A tryptophan, with its broad indole ring, is the most distinctive residue of this site on FabZ, the β-hydroxyacyl-(acyl-carrier-protein) dehydratase of Helicobacter. Around it lie helices, loops and a strand.

Target sequence: MTMDILEIQEYLENRYPFLMIDSILEGEAGKYMVARKNLSINEWYFVGHFPDNPLMPGALQLEAMFNTAALCVMTMPNMKGKKSVISRISNAVFHTSALPGDVLSVRADLLSYKRGVGECKASISCESKCISQVDLTLVIPQDLITLK

Starting minibinder, 71 residues: GEEFPAAAELDPGENKILEPIVSRILYLAKALSDDNKDVFRSFMQWADSLIKHYGVKLSPSTRELYRALKQ

Backbone model:
């Protein structure tokens, strides 16, 4: 499946400055998503991060990976309109810098989803180089309350 | 004006944008597992930079989280 930013906003409640992905290039609901993030020199955080050495902050790379991982869950049947939150971040590694002018590929794989808890692997790459990677535990609070 | 003015000159509109960003960085830092110490330090350093150099005024809940993470 592909999604433009308006379609993404139908599934995610996140908005500026925490919606960090521009589109979905490919994906399958409940399995994986590949997003695109175009990194521009005029992104607000480059003014302070860092003077004369613009680098995308690792925290915002995590936010992009979270947006993409959340879409794996939120596009499943009967999930639209629910909220997703990060419960745990593990195995976070930042290999190389993400720079202004980069076109980032943000991939998330949903490994399992059970009783409102999703386990994901996510990564960012640029031109086949791995920028960063993380394991995410997502929680859908509305599905926790409805224990079966 | 300036992109990040001195703390005494930071208006409420600028703080409305920056405070949620600090809050989110701290939340992500809290969510990091113990095996990500270098990443945790990097996130705390960026949060400190925003607070100190740009004069971000934290909400009570953000301040509580910040204090808990700094120990």
């Amino acid at each position: 499946m592909t999604m433009d930013i308006l379609e993404i906003q139908e599934y995610l409640e996140n908005r500026y400055p925490f919606l960090m992905i521009d589109s979905i290039l490919e994906g399958e609901a409940g399995k994986y998503m590949v997003a695109r993030k175009n990194l521009s020199i005029n992104e607000w955080y480059f003014v302070g991060h860092f003077p004369d050495n613009p680098l995308m902050p690792g925290a915002l790379q995590l936010e992009a990976m979270f947006n993409t991982a959340a879409l794996c869950v939120m596009t499943m049947p009967n999930m639209k309109g629910k909220k997703s939150v990060i419960s745990r971040i593990s195995n976070a590694v930042f290999h190389t810098s993400a720079l202004p002018g980069d076109v980032l590929s943000v991939r998330a794989d949903l490994l399992s989803y059970k009783r409102g808890v999703g386990e994901c692997k996510a990564s960012i790459s640029c031109e086949s180089k791995c920028i960063s990677q993380v394991d995410l535990t997502l929680v859908i609070p509305q599905d926790l309350i409805t224990l079966k | 004006g300036e992109e990040f003015p001195a703390a005494a000159e930071l208006d409420p509109g600028e703080n409305k944008i920056l405070e949620p960003i600090v809050s989110r960085i701290l939340y992500l830092a809290k969510a990091l597992s113990d095996d990500n110490k270098d990443v945790f330090r990097s996130f705390m350093q960026w949060a400190d930079s925003l607070i100190k150099h740009y004069g971000v005024k934290l909400s009570p809940s953000t301040r509580e989280l910040y204090r808990a993470l700094k120990q």

Nothing here is measured in a lab: the structures and the effect of each substitution are all computed. Each mutant is built on the best design so far, the reference, and compared with it. Target residues are always marked as such; all others belong to the binder, which meets the site mainly through two helices.

Our first mutant has glutamine in place of Glu3, leucine in place of Arg24 and tyrosine in place of Phe43, and is predicted to fall far short of the reference. Glu3, in a loop, has no lasting target contact. Arg24, on helix 1, lies against the target's Phe18 and forms a salt bridge with its Glu63. Phe43, on helix 2, nestles among the target's Gly58, Ala59, Leu62 and Phe94. The mutant has no reliable bound structure, and we cannot apportion blame among the three changes.

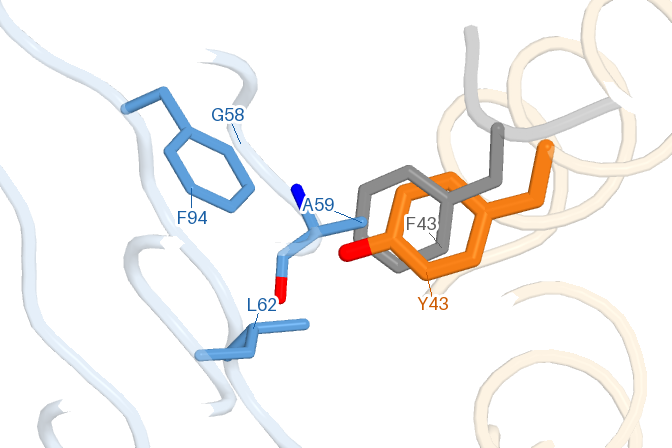
Tyrosine in place of Phe43 beside the target's Gly58, Ala59, Leu62 and Phe94, with the old side chain gray, the new one orange and the target's residues blue. The close-ups each come from a single predicted structure, whose polar contacts are dashed; some don't hold up in repeat predictions, and the text doesn't count them.

With asparagine in place of Asp11, glutamate in place of Trp46 and arginine in place of Lys52, the predicted binding seems about as strong as the reference's. Positions 11 and 52 hold no steady contact before or after. Trp46, on helix 2, spreads across the target's Trp44, His49, Pro57, Ala59 and Leu60. Glutamate retains only the proline as a packing partner, but accepts hydrogen bonds from the backbone of the target's Gly58 and Ala59. These bonds, with new packing by Leu18, Ile25 and Leu28, may make up for the lost ring. We keep the starting design.

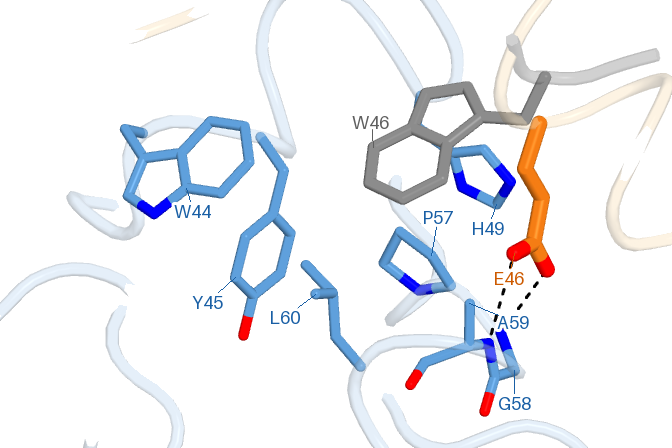
Glutamate in place of Trp46, with the target's Trp44, His49 and Pro57 to Leu60.

Glutamate in place of Arg24, glutamate in place of Asp35 and tyrosine in place of Asn36 together push predicted binding sharply downward. In the reference, Asp35 grazes the target's Asn91, and the loop residue Asn36 hydrogen-bonds to the backbone of its Ala92. The mutant cannot be placed with confidence. An acid facing the target's Glu63 could be repelled, and tyrosine may be too large to reproduce asparagine's bond, but neither idea is tested alone.

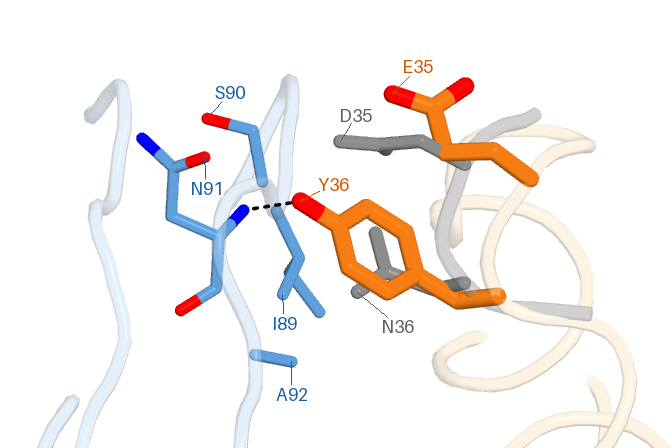
Tyrosine in place of Asn36 and glutamate in place of Asp35, along the target's Ile89 to Ala92.

If we introduce alanine in place of Leu28, we see much looser predicted binding. This helix 1 leucine reaches the target's Ala59 and Ile89, whereas alanine only brushes its Leu62 and Ile89. The shorter side chain probably leaves a hydrophobic gap, and new contacts by Leu18 and Ala31 do not compensate.

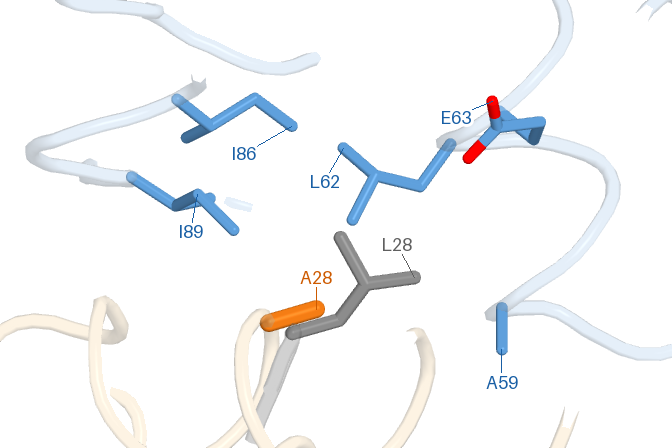
Alanine in place of Leu28, facing the target's Ala59, Leu62 and Ile89.

Tyrosine in place of Phe43, now by itself, is predicted to underperform the reference badly. Once more, no dependable complex emerges. The only addition is a hydroxyl, and the nonpolar recess by the target's Leu62 and Phe94 likely has neither room nor a partner for it. This substitution alone could account for the first mutant's result.

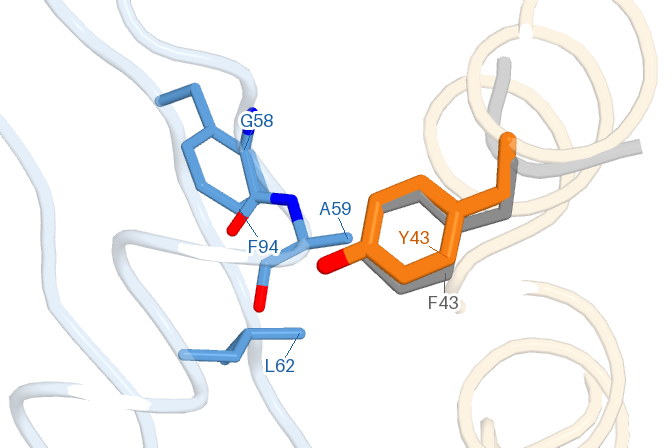
Tyrosine in place of Phe43, among the target's Gly58, Ala59, Leu62 and Phe94.

The mutant with proline in place of Ile21 seems, by prediction, to bind far less strongly. Ile21 sits on helix 1 against the target's Pro17, Phe18 and Trp44; with proline, the binder's position becomes uncertain. Proline lacks the amide hydrogen that a helix uses for its backbone bonds, so it may distort the helix as well as remove packing.

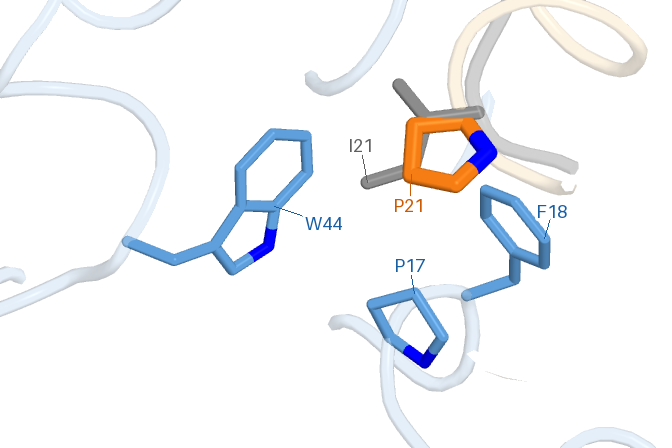
Proline in place of Ile21, near the target's Pro17, Phe18 and Trp44.

Leucine in place of Ile21 leaves predicted binding basically where it is. Of isoleucine's partners, leucine keeps only the target's Trp44. Phe43 and Trp46 also shed some packing, while Ser33 gains a hydrogen bond to the backbone of the target's Ile89. An aliphatic side chain of the same size appears to be tolerated, and the reference stays unchanged.

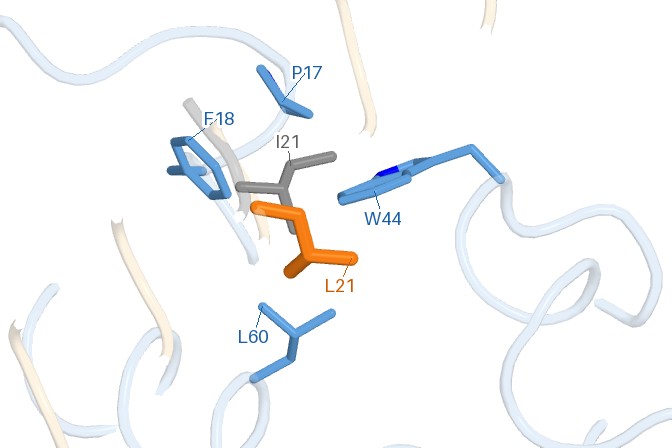
Leucine in place of Ile21, with the target's Pro17, Phe18, Trp44 and Leu60.

If we put arginine in place of Pro5, we see tighter predicted binding. Neither residue makes a steady target contact from this loop, so the contacts offer no explanation. This mutant becomes the reference, and Arg5 is carried forward.

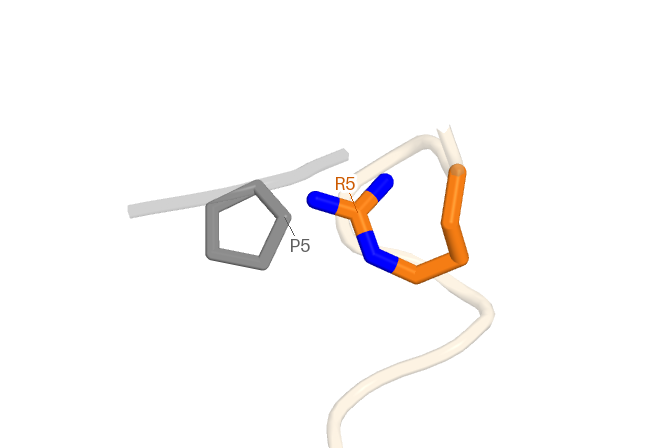
Arginine in place of Pro5, with the old binder laid onto the new pose and no target residue near enough to draw.

Proline in place of Ile17 is predicted to underperform this reference. On helix 1, Ile17 makes glancing contact with the target's Tyr16, which proline does not sustain. That small loss, or proline's strain on the helix, could be the cause.

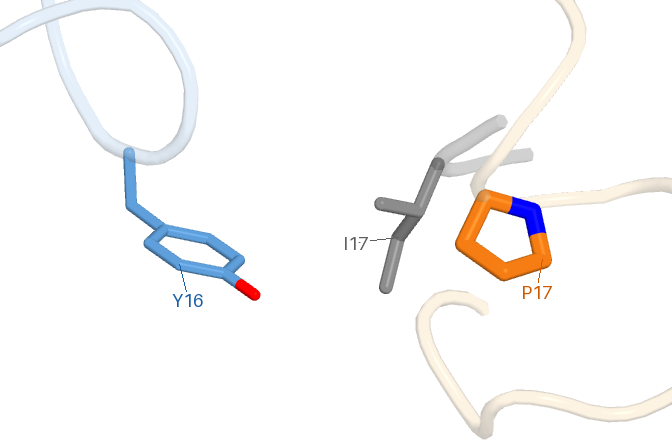
Proline in place of Ile17, beside the target's Tyr16.

With phenylalanine in place of Ile21, methionine in place of Ala31 and phenylalanine in place of Ser33, the modelled binding seems much weaker. Phe21 adds the target's Leu60 to isoleucine's partners, and Met31 spreads over the target's Ile86, Ser87 and Ile89. However, Ala31 and Ser33 each pair their backbone with that of the target's Ile89, and their replacements do not; Phe33 has no lasting contact at all. Leu28 also loses that isoleucine, although Asp35 gains backbone partners along the target. Crowding is plausible, but no single substitution can be blamed.

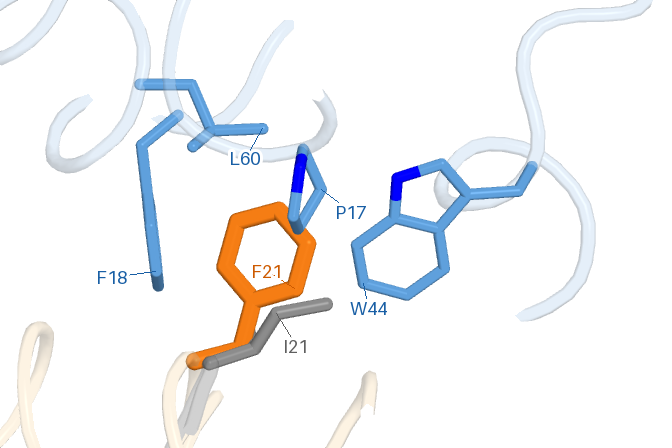
Phenylalanine in place of Ile21, with the target's Pro17, Phe18, Trp44 and Leu60.

Valine in place of Leu28 drives predicted binding steeply downward. It touches the target's Leu62 instead of its Ala59 and Ile89, and a new hydrogen bond from Asn36 to the backbone of the target's Ile89 does not rescue it. Taken with alanine, this suggests that position 28 needs leucine's reach.

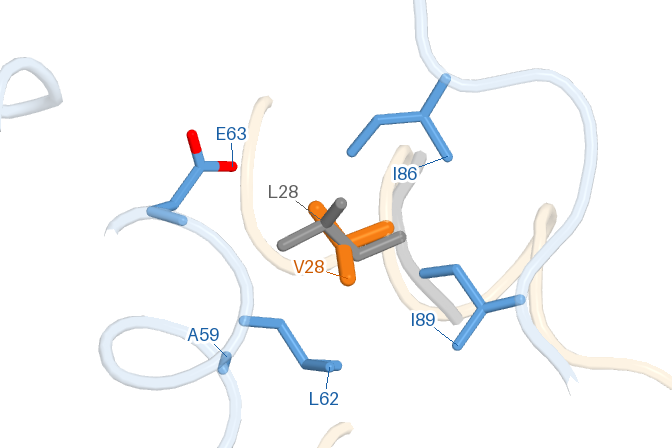
Valine in place of Leu28, facing the target's Ala59, Leu62 and Ile89.

If we introduce isoleucine in place of Val39, we see looser predicted binding. Both side chains rest on the target's Ala92 and Phe94 from helix 2. The unchanged partners do not explain the loss, though the extra carbon may crowd a snug fit.

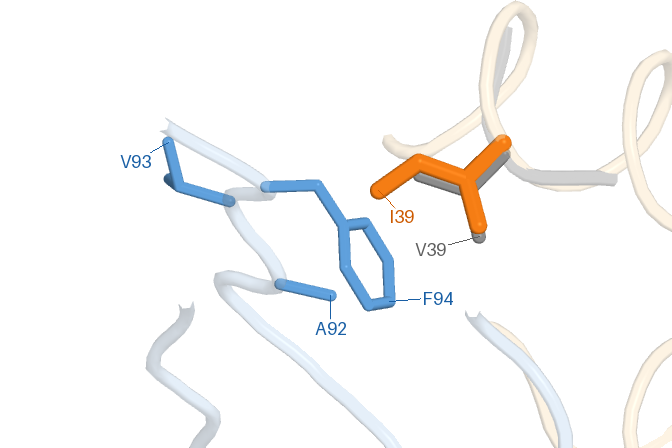
Isoleucine in place of Val39, against the target's Ala92, Val93 and Phe94.

The set of valine in place of Arg24, serine in place of Ala31 and phenylalanine in place of Leu32 is predicted to rank far below the reference. No trustworthy bound arrangement results. Valine cannot form the salt bridge to the target's Glu63, while the other two changes alter side chains that lean on its Ile89, making one polar and the other bulkier. Any of the three could contribute.

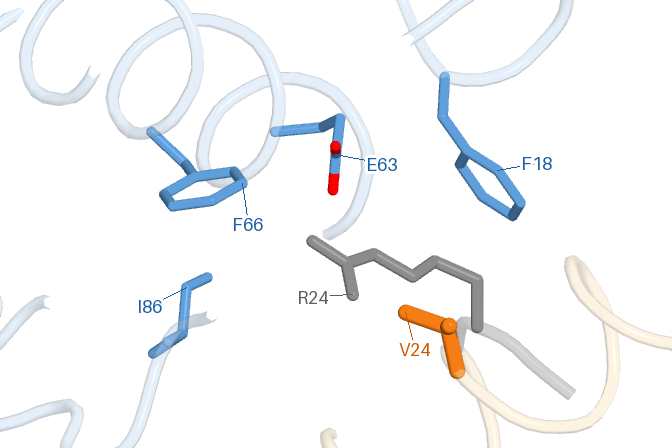
Valine in place of Arg24, with the target's Phe18, Glu63, Phe66 and Ile86.

The mutant with valine in place of Ile21 seems, by prediction, to bind more strongly than the reference. Valine keeps the target's Phe18 and Trp44 and lets go of its Pro17. Slightly less bulk may allow helix 1 to settle better against these rings, although the contacts alone do not show this. Val21 joins Arg5 in the new reference.

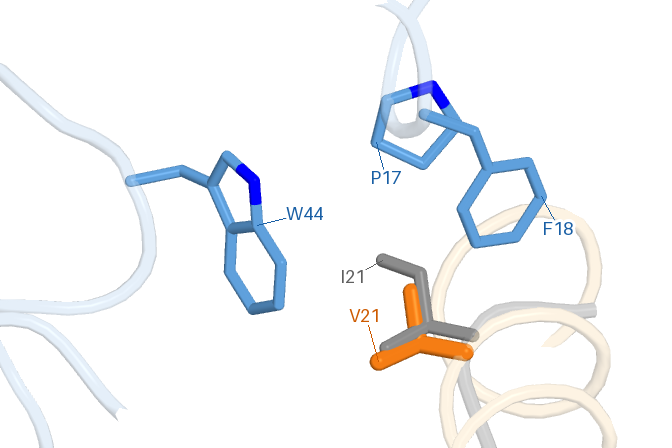
Valine in place of Ile21, with the target's Pro17, Phe18 and Trp44.

Arginine in place of Asp35 sends predicted binding a long way down. The light touch on the target's Asn91 disappears, and nearby Ser33 shifts from the target's Ser90 to its Arg88. A long, positive side chain may suit this end of helix 1 poorly, but the loss is larger than such modest contact changes would suggest.

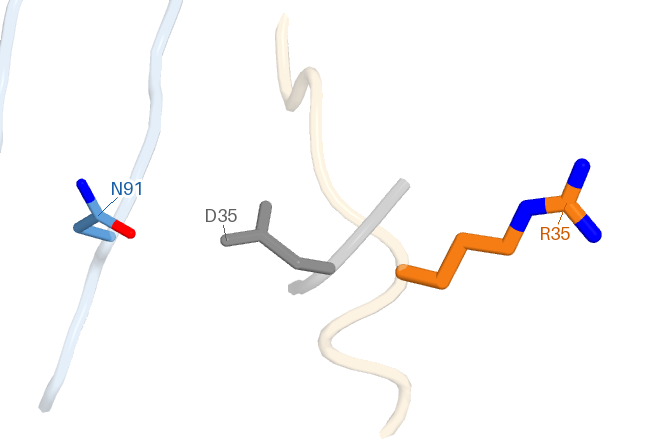
Arginine in place of Asp35, near the target's Asn91.

If we introduce phenylalanine in place of Val39, we see much looser predicted binding. The ring keeps the target's Ala92 and Phe94 and adds its Val93, while Tyr27, Trp46 and Tyr54 gain contacts too. More contact evidently need not mean a better fit. Valine, isoleucine and phenylalanine fare progressively worse with size, which suggests that space here is limited.

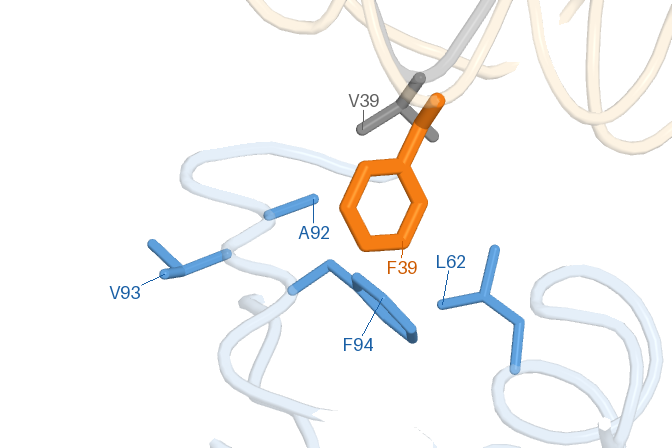
Phenylalanine in place of Val39, with the target's Leu62, Ala92, Val93 and Phe94.

Methionine in place of Arg24, leucine in place of Ala31 and arginine in place of His53 are together predicted to outperform the reference. Met24 gives up the salt bridge but lies along the target's Phe18 and Glu63, so that charge pair is dispensable in this combination. Leu31 trades a backbone bond for nonpolar coverage of the target's Ile86, Ser87 and Ile89. Arg53, on helix 2, reaches the target's Val47 and Gly48, where histidine has no steady contact.

Elsewhere, Ile17 gains the target's Pro17, and Asp35 meets its Ser90 and the backbone of its Asn91, while Ser33 loses its hold and Leu28 leaves the target's Ile89. Several of these shifts also occur in the Met31 mutant, which fares much worse, so they cannot be the whole explanation. All three substitutions are kept, with the credit undivided.

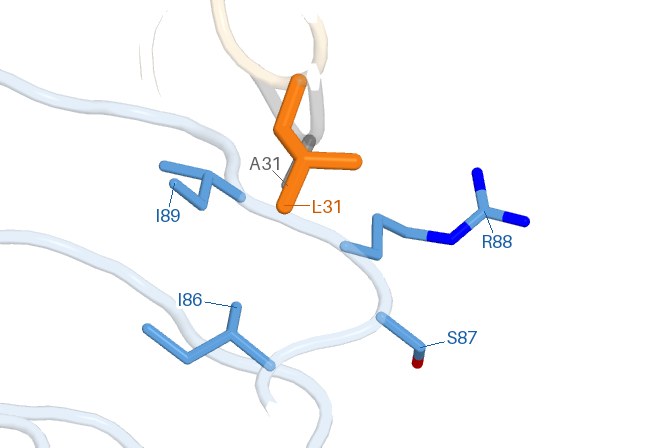
Leucine in place of Ala31, along the target's Ile86, Ser87, Arg88 and Ile89.

This mutant is the best overall. It carries Arg5, Val21, Met24, Leu31 and Arg53, has a confidently modelled interface, and is predicted to bind far better than the starting design.

Final sequence: GEEFRAAAELDPGENKILEPVVSMILYLAKLLSDDNKDVFRSFMQWADSLIKRYGVKLSPSTRELYRALKQ

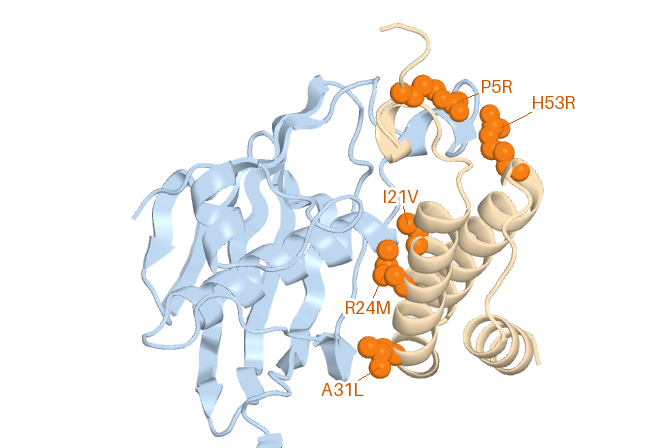
The whole final complex, with the target pale blue, the binder pale orange and the side chains that differ from the start as orange spheres.

For this target, the predictions favor nonpolar side chains of carefully matched size. Position 43 wants phenylalanine in the recess by the target's Leu62 and Phe94, and position 28 wants a full-length leucine against its Ala59. Valine does best at 39, on the target's Phe94, and at 21, against its Phe18 and Trp44.

Along the target's strand and the following loop, the favored design packs Leu31 and Leu32 and makes hydrogen bonds to the backbone through Tyr27, Asp35 and Asn36. Met24, Leu31 and Arg53 are supported only as a set, and Arg5 helps for no visible reason. Trp46 covers much of the site, though a mutant with a backbone-bonding glutamate there holds level.

The predictions argue against a hydroxyl on the ring at 43, shorter side chains at 28, added bulk at 39, arginine at 35, and proline at 17 or 21 in helix 1.